# Designing a minibinder against a two-component response regulator

The target is a two-component response regulator from Pseudomonadota.

Target sequence: MNRIVFVEDDAEVGSLIAAYLAKHDIDVIVEPRGDRAEDLILTTQPDLVLLDIMLPGKDGMTICRDLRHRWQGPIVLLTSLDSDMNHILALEMGACDYILKTTPPAVLLARLRLHLRQSEQTQQAKSLQESALTPHKALRFGALTIESP

Starting binder: SRAERRLVRLARARIARMSPEEYREFLAFKREMRRENPGEPPDPDYDYGVLIRFLWERRERRRREAQ

Modelled complex:
């Protein structure tokens, strides 16, 4: 089951969205404070971060920028404002999607599933590569390894 | 399912806590959303989605007014 950290300061909306996504097999942890979001995300290691831009304390755009230096999973931003400049900035700061809050929840769910699937496929590819690469160099048995110059 | 029953319970509780003014706003919002999607069959996920969007838009409006 995929896990999302959803940064949203409205407890009622957060609980409803979490319950909606749980009905669709997505486990959601709601964090109401922007200034606590990074530590929670780094501790929890979710499959995706869903991030409201308008938060008390540290706003979601700033969280996205700072988090991208420390965590590499998909970040999806939620906003009530449709602005080409904010959309461009969000993508430049490392968000993989920028979604209006007027978006129907079913469409939100579909976009979250897309990003979760892409992230899962990337992790599976990395895991297979790491498994294939750990045939172990007992390596260096003997002094000689034949490699290109 | 267990998750579905929890969603229903949360949604009903939130609607029950609405003031008369909020409930009138909710019904007006719900009517507007149905007008945008005429002929859409009844779907519990759509109804929950409408509630979620209503609360979100109402909350965002209050945030802007507080700033």
């Amino acid at each position: 089951m995929n896990r999302i950290v959803f940064v949203e300061d409205d407890a009622e909306v957060g609980s409803l969205i979490a319950a909606y996504l749980a009905k669709h097999d997505i486990d959601v942890i709601v964090e109401p404070r922007g200034d606590r979001a990074e530590d929670l995300i780094l501790t929890t290691q979710p499959d995706l971060v869903l991030l409201d831009i308008m938060l008390p304390g540290k706003d979601g755009m700033t969280i996205c920028r700072d988090l991208r230096h420390r965590w590499q999973g998909p970040i999806v931003l939620l906003t009530s404002l449709d602005s080409d400049m904010n959309h461009i900035l969000a993508l430049e700061m490392g968000a993989c999607d920028y979604i209006l809050k007027t978006t129907p929840p079913a469409v939100l769910l579909a976009r979250l599933r897309l990003h979760l699937r892409q992230s899962e496929q990337t992790q599976q590819a990395k895991s297979l590569q790491e498994s294939a690469l750990t045939p172990h160099k007992a390596l260096r048995f003997g002094a000689l390894t034949i490699e290109s110059p | 399912s267990r998750a579905e029953r929890r969603l229903v319970r949360l949604a009903r509780a939130r609607i029950a806590r609405m003031s008369p003014e909020e409930y009138r706003e909710f019904l007006a919002f719900k009517r507007e959303m149905r007008r945008e999607n005429p002929g859409e069959p009844p779907d519990p996920d759509y109804d929950y989605g409408v509630l979620i969007r209503f609360l979100w838009e109402r909350r965002e409006r209050r945030r802007r007014e507080a700033q």

All structures and binding effects here are computed rather than measured, so they may be mistaken.

## The binder's first and third helices

Round 1 makes the replacement A11I in the starting binder, our initial reference, and computed binding goes down. Alanine at this spot in helix 1 only grazes the target's L16, and the bulkier isoleucine does no more. Meanwhile the binder's L10 loses its contact with target S15, which may account for the cost.

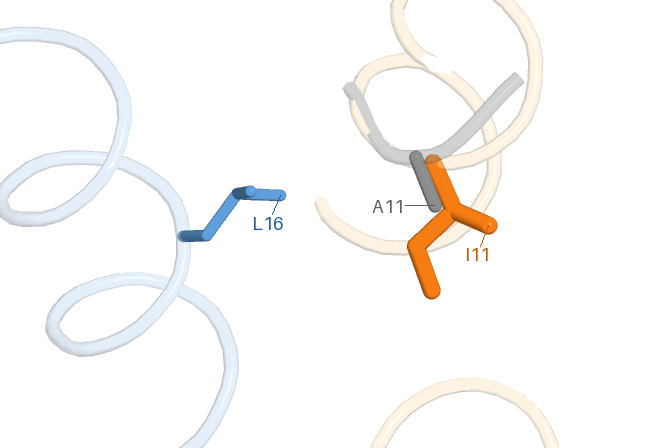
A11I beside target L16, with the old side chain in gray, the new one in orange and the target in blue. Throughout, dashed lines are the polar contacts of just the one model drawn; only those that persist from model to model count as bonds in the text.

Round 2, E4Q/L55F/W56L/R63T, is expected to be a much weaker binder. It cannot be placed reliably on the target, so we can only examine what is removed. The binder's W56 lies against target F6, V13, I17, L78 and K101 and hydrogen-bonds to E8, while its R63 forms salt bridges with target D9 and D52. Either loss could matter, as could the changes at binder E4, next to target K23, and binder L55, near target V13 and L16.

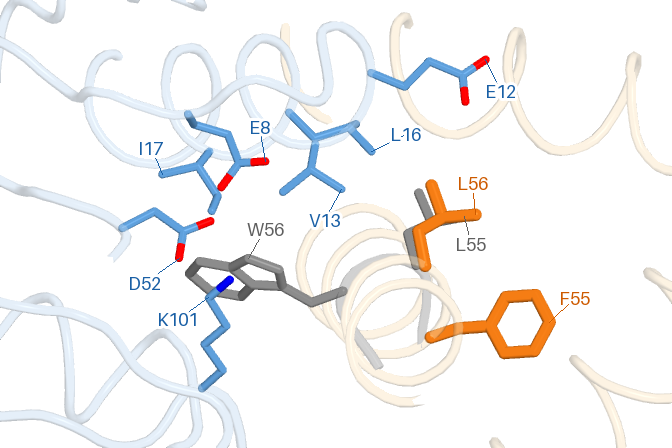
W56L and L55F, laid onto the earlier design's pose, with target E8, V13, L16, I17 and K101.

With R53S in round 3, computed binding is essentially unchanged. The arginine in helix 3 hydrogen-bonds to the backbone of target T102 and rests against P105, whereas serine merely skims target T103 to P105. Those arginine contacts appear dispensable, but removing them brings no gain, and the reference keeps R53.

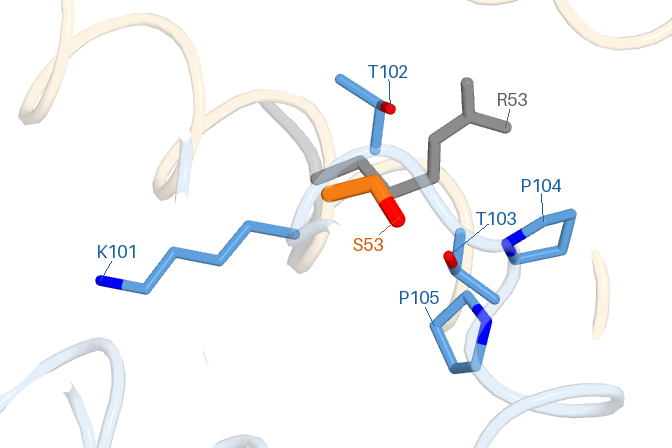
R53S beside the target stretch from K101 to P105.

Round 4 tries W56E, and computed binding falls steeply. No trustworthy model of the complex emerges. A likely reason is that a large aromatic ring among the target's nonpolar F6, V13, I17 and L78 gives way to a charge that is costly to bury, especially near the target's acidic E8.

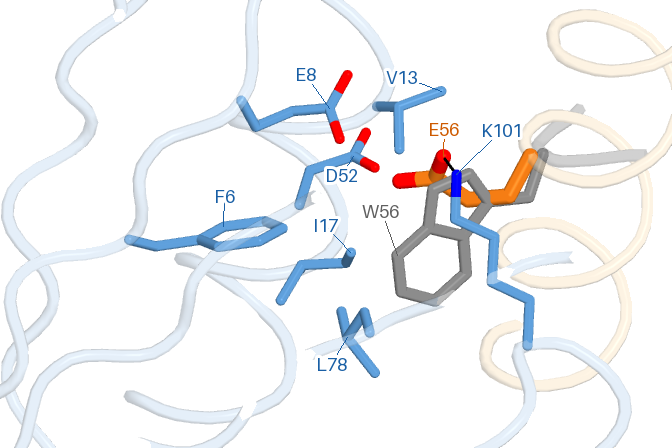
W56E among target F6, E8, V13, I17, D52, L78 and K101.

## Around the target's acidic patch

Round 5 introduces R14A in helix 1, and computed binding goes up. Alanine still touches target E12 but gives up the salt bridge, which the binder's R58 now supplies from helix 3. Nearby, binder R59 takes over the bridge to target D52 from binder R63 and lets go of target D10. Perhaps removing one of several crowded arginines lets the others pair more favorably. This design becomes the reference.

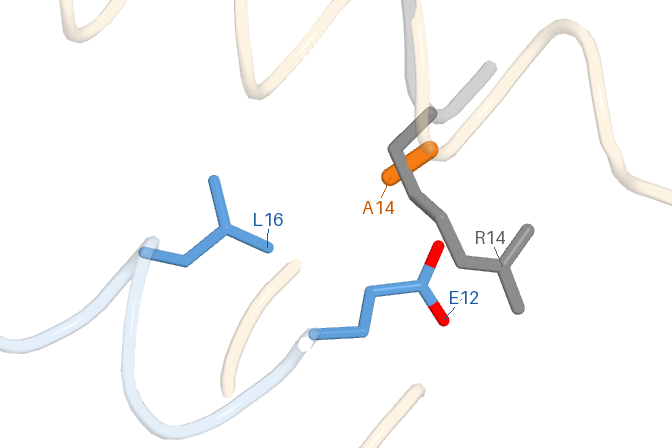
R14A with target E12 and L16.

In round 6, D47R/G49A/W56I/R59K is expected to be a stronger binder. In helix 3, A49 settles against target P105, which glycine hardly reaches, and alanine also generally favors a helix. Binder I56 keeps tryptophan's contacts with target V13 and K101 but not I17 or L78. Binder K59 preserves the salt bridges to target E8, D9 and D52, and position 47 has no lasting contact before or after. No single replacement can take the credit, and all four pass into the new reference.

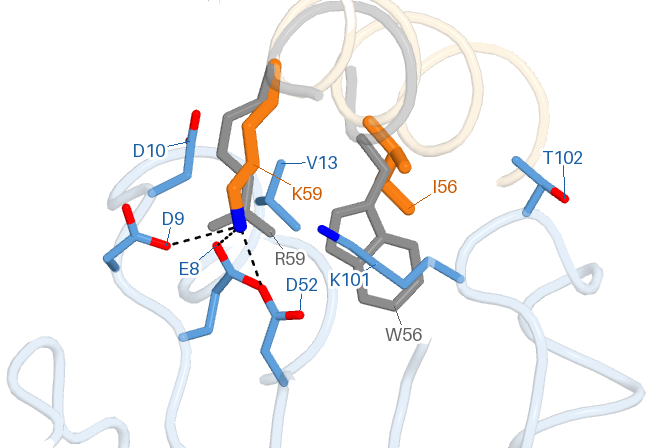
R59K and W56I with target E8, D9, D10, V13, D52 and K101.

Round 7 combines R53T/E57K/K59R/R63A, which lowers computed binding. Binder R63 touches target M54 and hydrogen-bonds to its backbone, and alanine does neither. Binder R59 still pairs with the acidic patch, K57 gains contact with target T102, and position 53 remains marginal. Farther off, binder D45 and L51 stop resting on target Y20 and L16, respectively. These losses plausibly outweigh the gains, though the replacements cannot be judged separately.

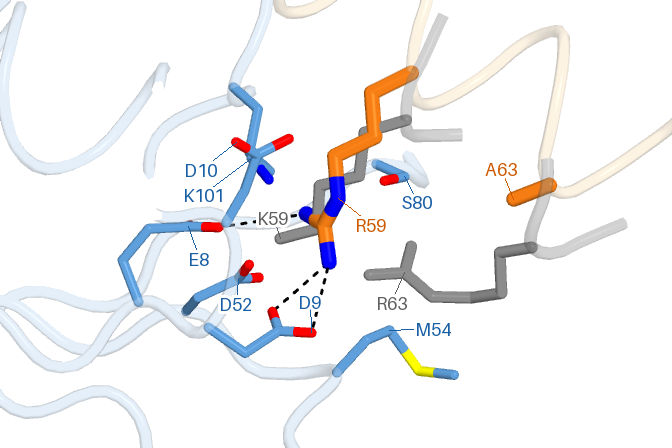
K59R and R63A near target E8, D9, D10, D52, M54 and K101.

For A14G/D43H/D45N/L55F, in round 8, computed binding drops sharply, and the variant has no dependable bound position. Of the binder residues replaced, only D45 is closely engaged in the reference, touching target Y20, pairing with K23 and hydrogen-bonding to H24. Asparagine lacks the charge for that salt bridge, and glycine may loosen helix 1. L55F also appears in round 2, but in neither case is its effect isolated.

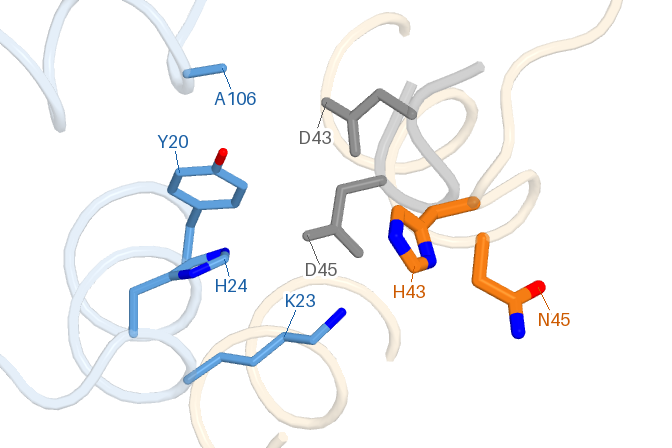
D45N and D43H, laid onto the earlier design's pose, with target Y20, K23, H24 and A106.

Round 9 brings S19D/R58F/K59R/R63A, and a far weaker binder is expected. Its placement is too uncertain to read new contacts. Phenylalanine cannot keep binder R58's salt bridge to target E12, and alanine cannot keep binder R63's hydrogen bond to target M54. The binder's S19 lies in a loop without a steady partner. The shared K59R/R63A pair makes round 7 a suggestive parallel, without establishing the cause.

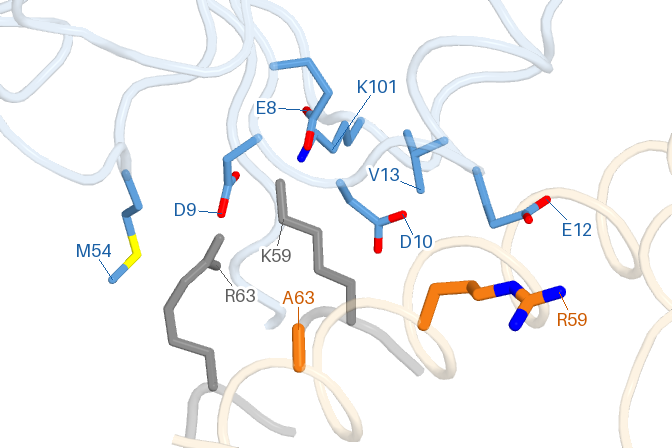
K59R and R63A with target E8, D9, D10, E12, M54 and K101.

## The target's helix and neighboring loops

Round 10 applies A11I to the reference from round 6, and computed binding rises. Isoleucine again only brushes target L16, so its own contacts do not explain the result. The benefit may be indirect: binder Y48 now lies against target L16 and I17, and binder A14 against target E12, although some contacts fade, including that of binder I56 with target V13. Compare round 1: the same replacement can have opposite effects in different backgrounds. The reference now carries I11.

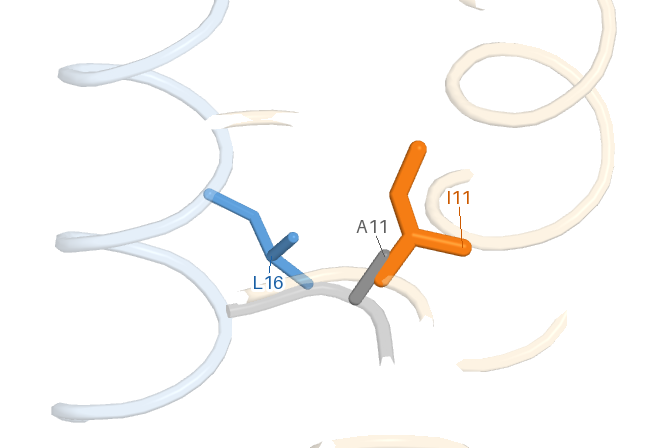
A11I next to target L16.

I56V, in round 11, is expected to make a weaker binder. Isoleucine leans on target K101, while valine, one carbon smaller, touches target V13, K101 and T102. These contacts offer no clear explanation, and they show that touching more residues need not mean a better fit.

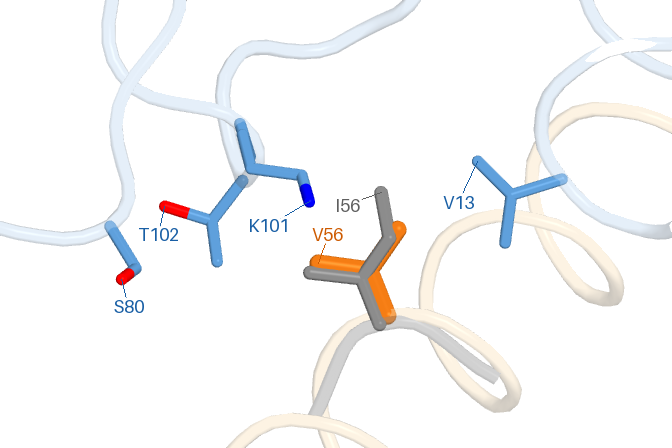
I56V with target V13, S80, K101 and T102.

Round 12 tests A49L, and computed binding goes down a long way. Both side chains meet target P105, but with leucine, binder D45 loses its hydrogen bond to target H24, Y48 leaves target L16, and A14 leaves target E12. There seems to be room for glycine or alanine beside the proline, whereas a larger group may shift helix 3.

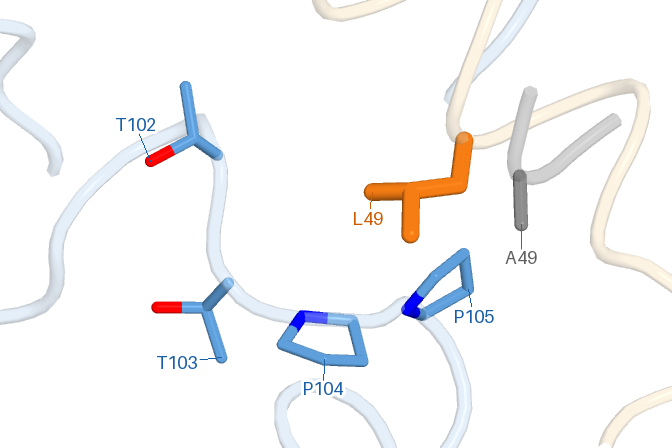
A49L facing target T102, T103, P104 and P105.

## Polar contacts at either end of helix 3

Round 13 makes D45Q, giving what is expected to be a much weaker binder. Aspartate's salt bridge to target K23 and hydrogen bond to H24 both vanish, and glutamine only skirts target Y20 and A106. New salt bridges at the other end of the helix do not compensate. Since this replacement stands alone, it is good evidence that a short, negatively charged side chain suits the site.

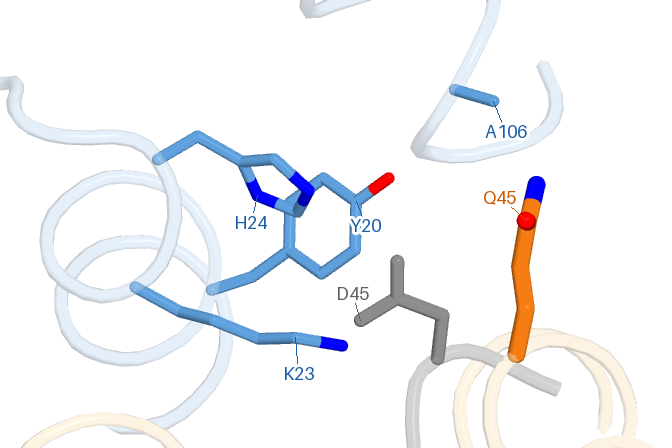
D45Q beside target Y20, K23, H24 and A106.

With A14L/D45G/K59E/E60S in round 14, computed binding plunges. Glycine gives up all the contacts of binder D45. Reversing the charge at binder position 59 gains a salt bridge to target K101 but puts an acid beside target E8, D9, D10 and D52. Binder S60 retains the hydrogen bond to target S80, and L14 adds contact with target L16. The missing aspartate and the charge repulsion are the likeliest causes, in unknown proportion.

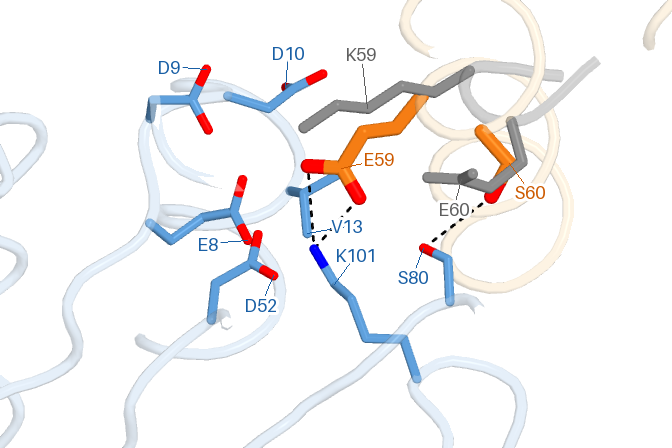
K59E and E60S among target E8, D9, D10, D52, S80 and K101.

## From the binder's periphery to the target's nonpolar face

Round 15 is E4N, near the start of helix 1, and computed binding declines. Asparagine stays against target K23 and even adds a hydrogen bond to it. One possible reading is that glutamate's negative charge is worth more near this lysine, even without a defined salt bridge.

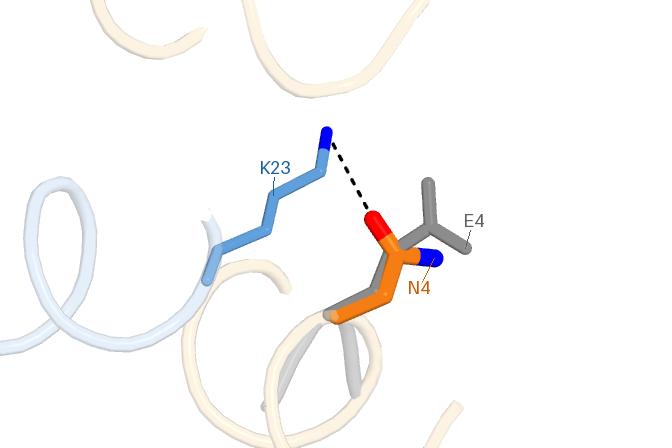
E4N next to target K23.

In round 16, E32R is expected to weaken the binder. Neither side chain at this helix 2 position makes sustained contact with the target. Binder K59 loses its salt bridge to target D10, but the contacts do not reveal why. An effect on the binder's own fold or overall charge is possible.

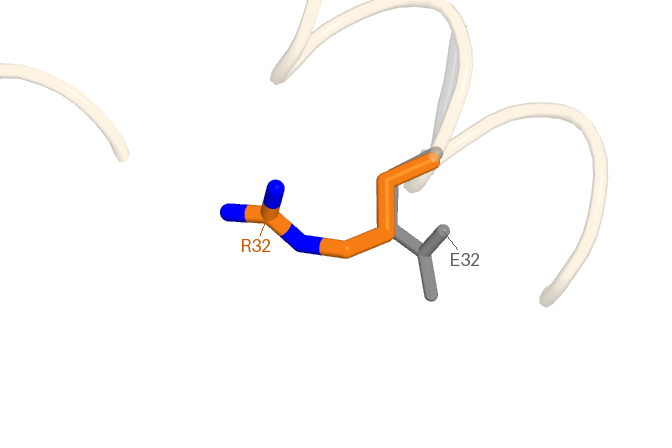
E32R, with no target residue near enough to be drawn.

Round 17 makes Y48V, and computed binding goes down greatly. The tyrosine in helix 3 spans target L16, I17, Y20 and P105, whereas valine reaches only Y20. Binder I52 and L55 also lose touch with target V13 and E12, respectively. A broad aromatic ring apparently covers this nonpolar surface in a way that a short, branched side chain cannot.

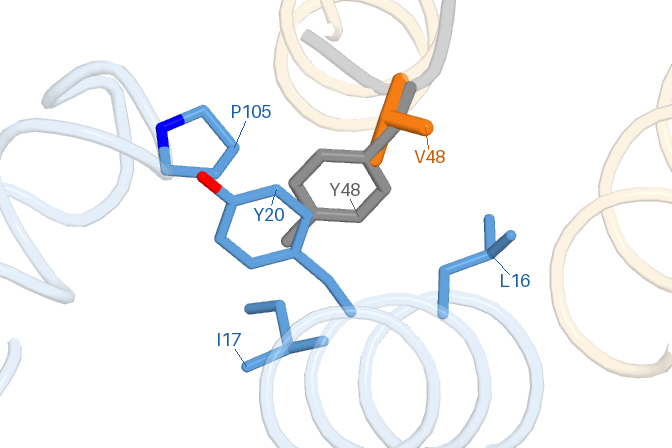
Y48V against target L16, I17, Y20 and P105.

## The interface as a whole

The best design overall is the reference from round 10. It carries A11I/R14A/D47R/G49A/W56I/R59K and is expected to be a much stronger binder than the starting design, with a confidently modelled interface.

Final binder: SRAERRLVRLIRAAIARMSPEEYREFLAFKREMRRENPGEPPDPDYRYAVLIRFLIERKERRRREAQ

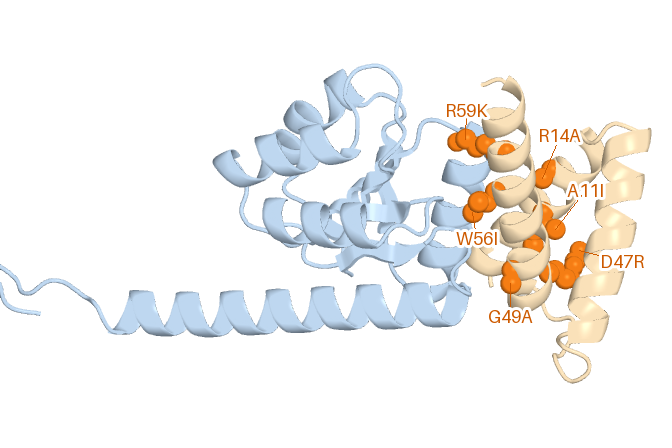
The whole final complex, with the target in pale blue, the binder in pale orange and the side chains that differ from the start as orange spheres.

The predictions favor a binder whose third helix offers a nonpolar middle between charged ends. In the middle, binder Y48, L51 and I52 together cover target V13, L16, I17, Y20 and P105. Position 48 does much better with an aromatic ring than with valine, and position 49 with alanine than with leucine. Binder position 56 suits a sizeable hydrophobic residue, with isoleucine preferred to valine and tryptophan greatly preferred to glutamate.

At one end, the predictions favor aspartate at binder position 45, facing target K23 and H24, with glutamate at binder position 4 also beside K23. At the other, they appear to favor a positive residue at binder position 59 against target E8, D9 and D10, although that evidence comes from combined replacements. Binder E60 adds a hydrogen bond to target S80. Helix 1 lies alongside, with L7 and L10 against the target's helix and R17 paired with target E12. Here alanine is preferred to arginine at position 14, while isoleucine at 11 helps only in the later background.

The changes to avoid, on these predictions, are removing the binder's aspartate at 45, shrinking the ring at 48, adding bulk at 49, and placing an acid at 56 or, probably, at 59.